# Designing an antibody Fv against molybdopterin converting factor subunit 1

The target is molybdopterin converting factor subunit 1 from Oceanospirillales, possibly one domain of it: MKVIFFAALKEQLATAELELTTEQASSIDSVAQLKHYLIGQNPAWQPHLDKPNILCAVNQTIVNNPEHSLKYGDEVAFFPPVTGG

The starting Fv, numbered sequentially along each chain: VH: DVQLQESGPSLVKPSQTLSLTCSVTGDSITSGSNSWIRKFPGNRLEYMGFVKEEELKFYNPSLKSRISITRDTSKNQYYLDLNSVTTEDTATYYCANGADKYWGQGTLVTVSA VL: DIVLTQSPATLSVTPGNSVSLSCRASQSVGANLHWYQQKSHESPRLLIKYNSFLESGIPSRFSGSGSGTDFTLSINSVETEDFGMYFCQQSNELPLTFGGGTKLEIK

All structures and binding effects here are computed predictions, not measurements.

## The VL contacts

What happens with VL K49G and VL Y50L? K49 rests against target Q33, while Y50 hydrogen-bonds to the backbone of target S27 and lies against H36 and Y37.

Result: The modelled interaction gets much weaker, with no reliable binding pose. Leucine lacks tyrosine's ring and hydroxyl, and glycine has no side chain, so either loss could be responsible.

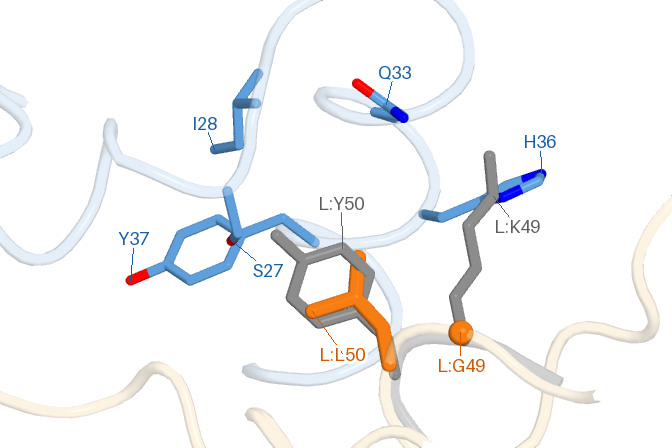
VL Y50L and K49G near target S27, Q33, H36 and Y37, with old side chains gray, new ones orange and target residues blue. Each close-up shows one of several predicted models, with close polar atoms joined by dashes; the text follows the consensus of the predictions, so the two can differ.

How do VL F53E and VL L94M fare? F53 sits against target H36 and I39, and L94 touches target E23 and hydrogen-bonds to it through its own backbone.

Result: They greatly weaken the modelled interaction and leave the pose uncertain. A charged glutamate probably suits the partly hydrophobic patch poorly, though methionine may contribute.

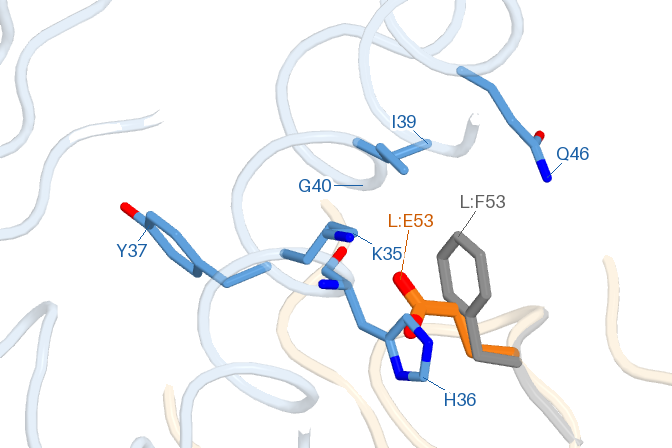
VL F53E overlaid on the earlier pose, near target H36, I39 and G40.

## Around target D29 and E23

What about VH S33L with VL L96F? S33 hydrogen-bonds to target D29 through both backbone and side chain, while L96 grazes target S26 and S27.

Result: Again the modelled interaction is far weaker, and no dependable pose emerges. Leucine cannot supply serine's hydroxyl bond, and both larger side chains may crowd the interface.

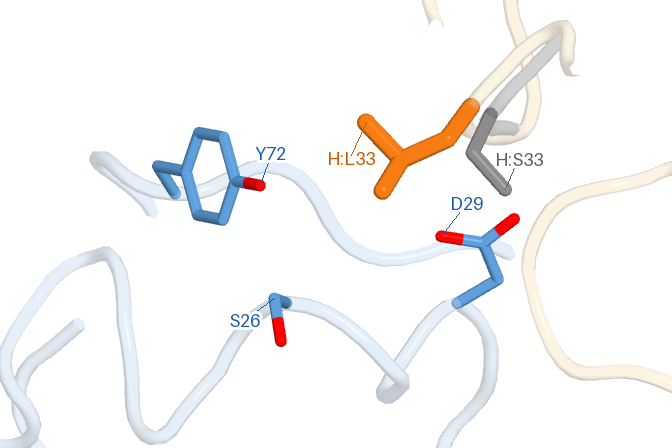
VH S33L overlaid on the earlier pose, near target S26 and D29.

What if VH S33T is paired with VL G30E? S33 holds target D29, whereas G30 has no steady contact.

Result: The modelled interaction gets stronger, and this design becomes the incumbent, the best so far and the base for the next step. T33 keeps both bonds to D29, and E30 brushes target Q41. VH K52 gains contact with target K71, and VL K49 bonds to the target S27 backbone. Threonine may hold the hydroxyl more rigidly, but neither replacement is tested alone.

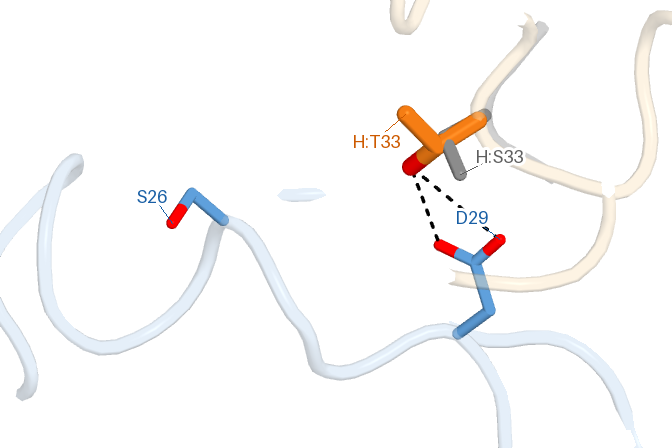
VH S33T beside target S26 and D29.

Do VH D100E and VL E93K make a difference? D100 has no lasting target contact, and E93 only skims target E23.

Result: This step strengthens the modelled interaction, so both replacements join the incumbent. K93 settles against E23, VL Y50 adds contact with target I28, and E100 stays clear of the target. Removing a negative charge near E23 plausibly helps, although no salt bridge appears.

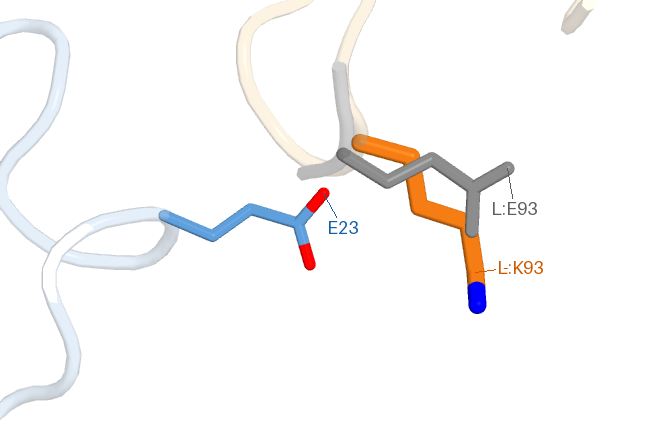
VL E93K beside target E23.

What follows from VH S31G and VL L94T? S31 lightly touches target D29 and S69, and L94 lies against target E23.

Result: A much weaker modelled interaction follows. T94 keeps leucine's contacts and adds a hydrogen bond to E23, while G31 grazes target L70 and K71. However, VL Y50 loses target I28 and VL K93 loses E23. Glycine may loosen its loop; in any case, an extra bond does not guarantee a gain.

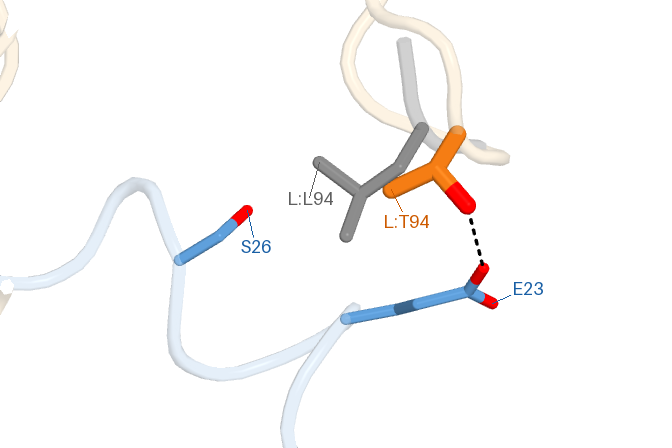
VL L94T beside target E23 and S26.

How does the design take VH T33N and VL A31L? T33 bonds twice to target D29, and A31 rests on target G40.

Result: The modelled interaction weakens sharply. N33 still touches D29 but keeps only the backbone bond. L31 reaches target P43 as well as G40, while VL Y50 loses target I28. Asparagine may be too long to stand in for a hydroxyl, or leucine may displace the target.

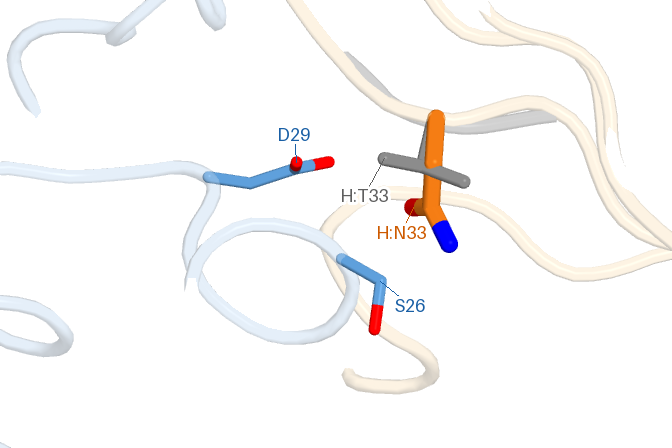
VH T33N beside target S26 and D29.

## The surface around target S27

What do VL Y50H and VL L94Y do? Y50 bonds to the target S27 backbone and contacts I28, H36 and Y37, while L94 meets target E23.

Result: They make the modelled interaction much weaker, with no trustworthy pose. Histidine is aromatic but probably too short to span tyrosine's contacts; the added bulk at VL 94 may also matter.

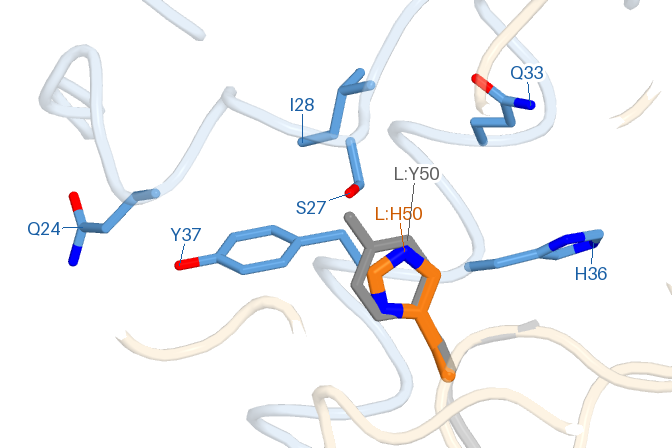
VL Y50H overlaid on the earlier pose, near target S27, I28, H36 and Y37.

And VH T33D with VL K93Q? T33 hydrogen-bonds to target D29, and K93 leans on target E23.

Result: The modelled interaction is greatly weakened and the pose unresolved. Aspartate likely repels D29, while glutamine removes a positive charge near E23.

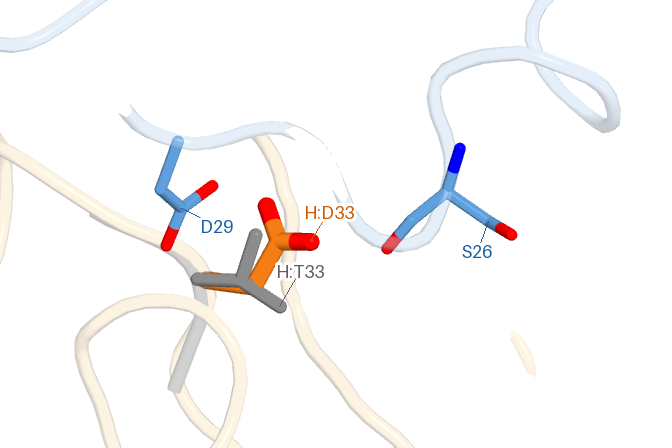
VH T33D overlaid on the earlier pose, near target S26 and D29.

Where do VH A99G and VL Y50N lead? A99 nestles against target S27 and D29, bonding to D29 through its backbone, and Y50 bridges target S27, I28, H36 and Y37.

Result: They lead to a far weaker modelled interaction without a credible pose. Both shrink side chains at the centre of the interface, probably leaving gaps.

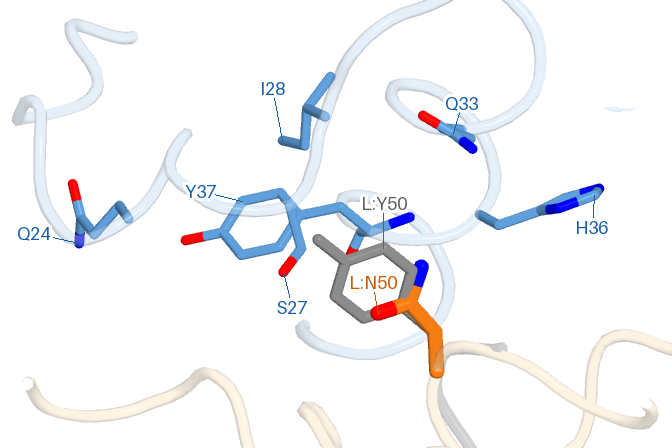
VL Y50N overlaid on the earlier pose, near target S27, I28, H36 and Y37.

## The VH loops

What is the effect of VH E53D and VH F58D? E53 lies against target K71, and F58 makes no consistent contact.

Result: The modelled interaction grows stronger, and the incumbent takes on both replacements. D53 only brushes target K71 and Y72, D58 makes no steady contact, and VL K93 loses target E23. These contacts do not explain the gain.

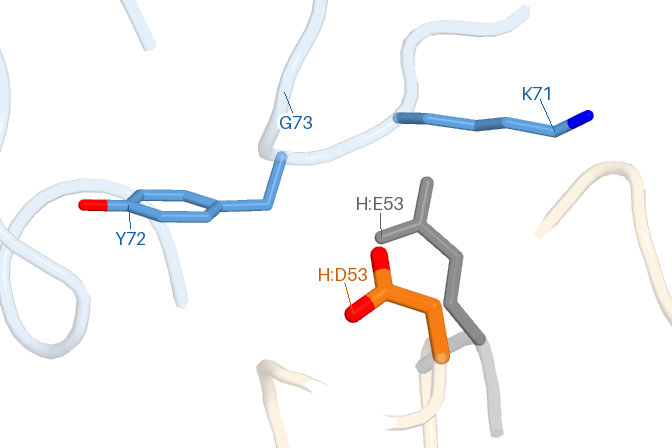
VH E53D beside target K71 and Y72.

How about VH T33D together with VL L94M? T33 bonds to target D29, and L94 to target E23.

Result: Much weaker is the verdict on the modelled interaction, with no settled pose. Repulsion from D29 is again plausible, but methionine's share remains unknown.

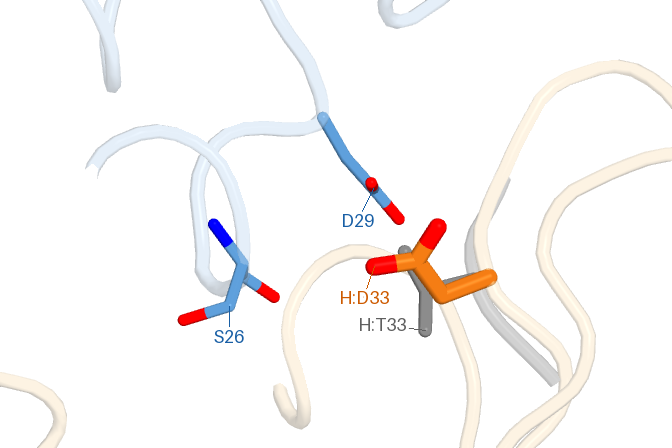
VH T33D overlaid on the earlier pose, near target S26 and D29.

## The target helix and flanking loops

What comes of VL E30G and VL F53E? E30 grazes target Q41, and F53 covers target H36 and I39.

Result: The modelled interaction becomes far weaker, and the pose is unreliable. Glycine merely restores a starting residue that allowed a pose, so suspicion falls mainly on losing the ring for a charge.

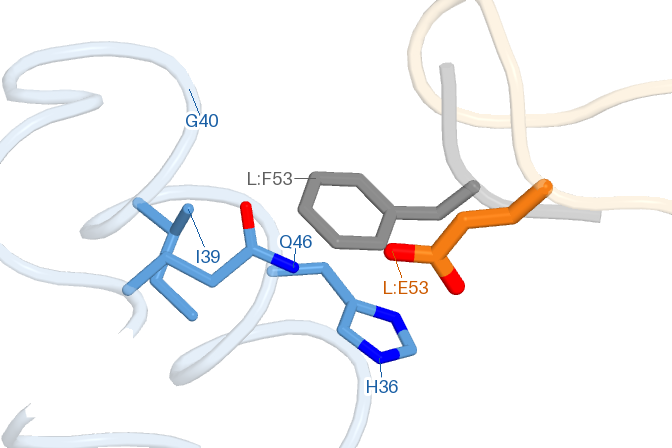
VL F53E near target H36, I39 and G40.

What changes with VH K101M and VL F53L? K101 forms a salt bridge with target E67, while F53 contacts target H36 and I39.

Result: The pair weakens the modelled interaction considerably. M101 loses the bridge, though L53 keeps both contacts and adds target G40. VL K49 gains target H36 and VH D53 settles against target K71, but VH K52 loses K71, and VH G98 and A99 give up contacts with target D29. The missing bridge may let the target shift, or leucine may substitute imperfectly for the ring.

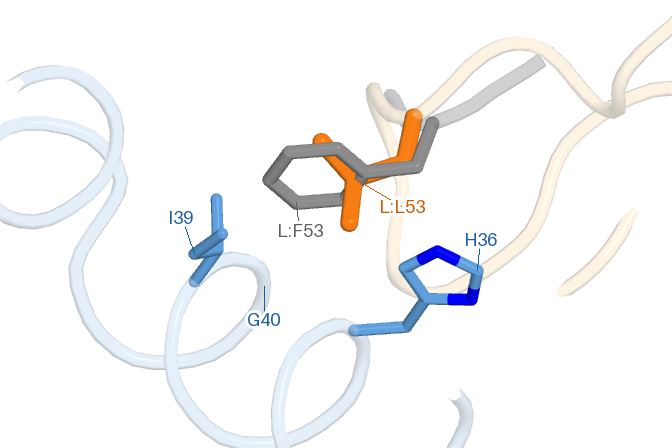
VL F53L near target H36, I39 and G40, with the old binder overlaid on the new pose.

What about VH K52S and VH D53M? K52 forms a salt bridge with target D29, bonds to the I28 and L70 backbones and touches K71. D53 skims target K71 and Y72.

Result: The modelled interaction gets much weaker, and no convincing pose is found. Serine has neither lysine's reach nor its charge, which is the likelier cause.

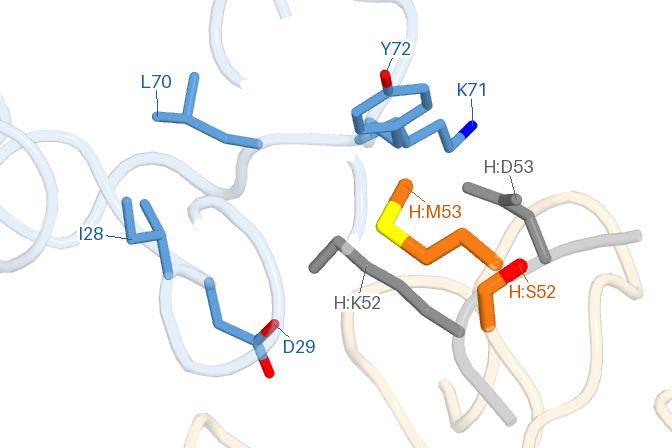
VH K52S and D53M overlaid on the earlier pose, near target I28, D29, L70, K71 and Y72.

How do VL Y50L and VL F53I perform? Both original rings touch target H36, with Y50 also contacting S27, I28 and Y37, and F53 contacting I39.

Result: This leaves the modelled interaction far weaker and the pose undetermined. Hydrophobicity alone seems insufficient; flat rings and tyrosine's hydroxyl may be what this surface needs.

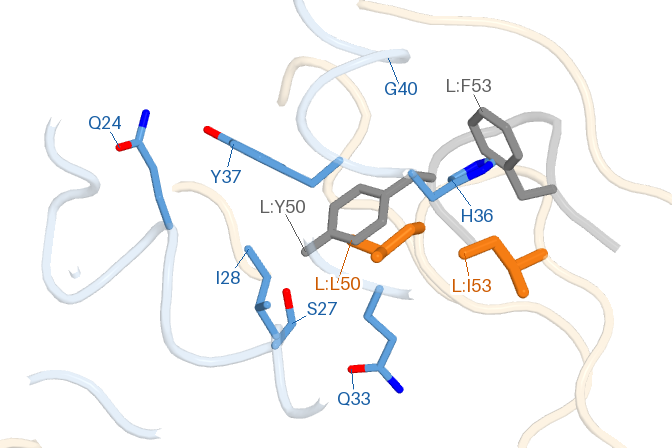
VL Y50L and F53I overlaid on the earlier pose, near target S27, H36 and Y37.

What happens with VH L56W and VL L94Y? L56 rests against target T22 and Y72, and L94 against target E23.

Result: The modelled interaction gets weaker. W56 adds target A25 and S26 to leucine's contacts, and Y94 keeps the contact and backbone bond with E23. The contacts give no clear cause, though bulk may strain the fit.

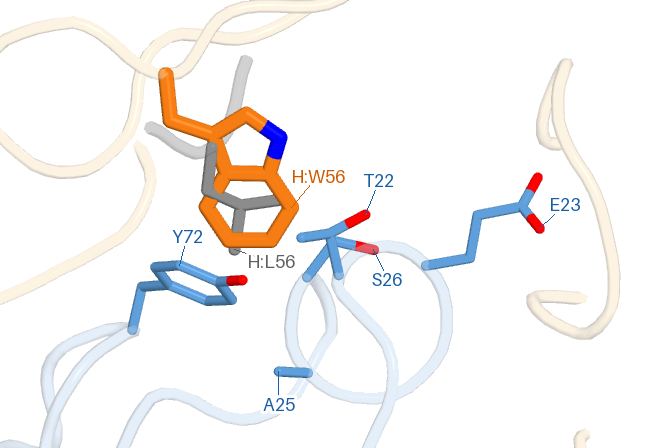
VH L56W near target T22, A25, S26 and Y72.

## What the target wants

The overall best design carries VH S33T, E53D, F58D and D100E with VL G30E and E93K. Its modelled interaction is much stronger than the starting design's, and its pose is confidently predicted.

Its sequence: VH: DVQLQESGPSLVKPSQTLSLTCSVTGDSITSGTNSWIRKFPGNRLEYMGFVKDEELKDYNPSLKSRISITRDTSKNQYYLDLNSVTTEDTATYYCANGAEKYWGQGTLVTVSA VL: DIVLTQSPATLSVTPGNSVSLSCRASQSVEANLHWYQQKSHESPRLLIKYNSFLESGIPSRFSGSGSGTDFTLSINSVETEDFGMYFCQQSNKLPLTFGGGTKLEIK

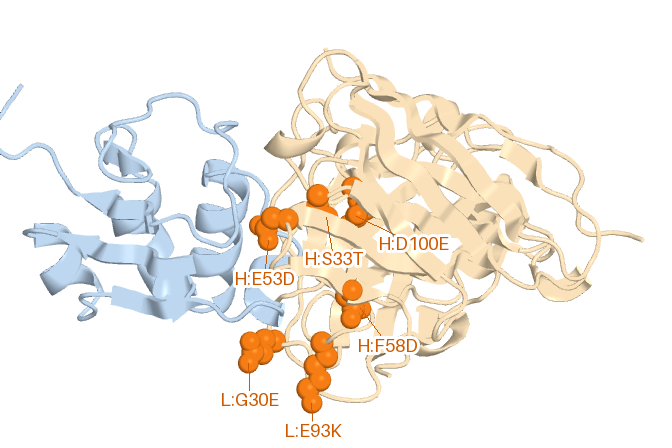
The final complex, with the target pale blue, the binder pale orange and side chains that differ from the start as orange spheres.

Because replacements came in pairs, preferences at single positions are inferences. Around target D29, the predictions favor a small hydroxyl side chain at VH 33, lysine at VH 52 and a compact alanine at VH 99. Along the target helix, they favor tyrosine at VL 50 and phenylalanine at VL 53, supported by VL K49 and a small residue at VL 31. At the edges, they favor VH K101 opposite target E67, VL L94 against target E23, and VH L56 against target T22 and Y72.

The predictions argue against acidic residues at VH 33 or VL 53, removing the VL rings or the VH lysines, and adding bulk just to collect contacts. The favored designs preserve the central bonds and make their charge changes at the margins.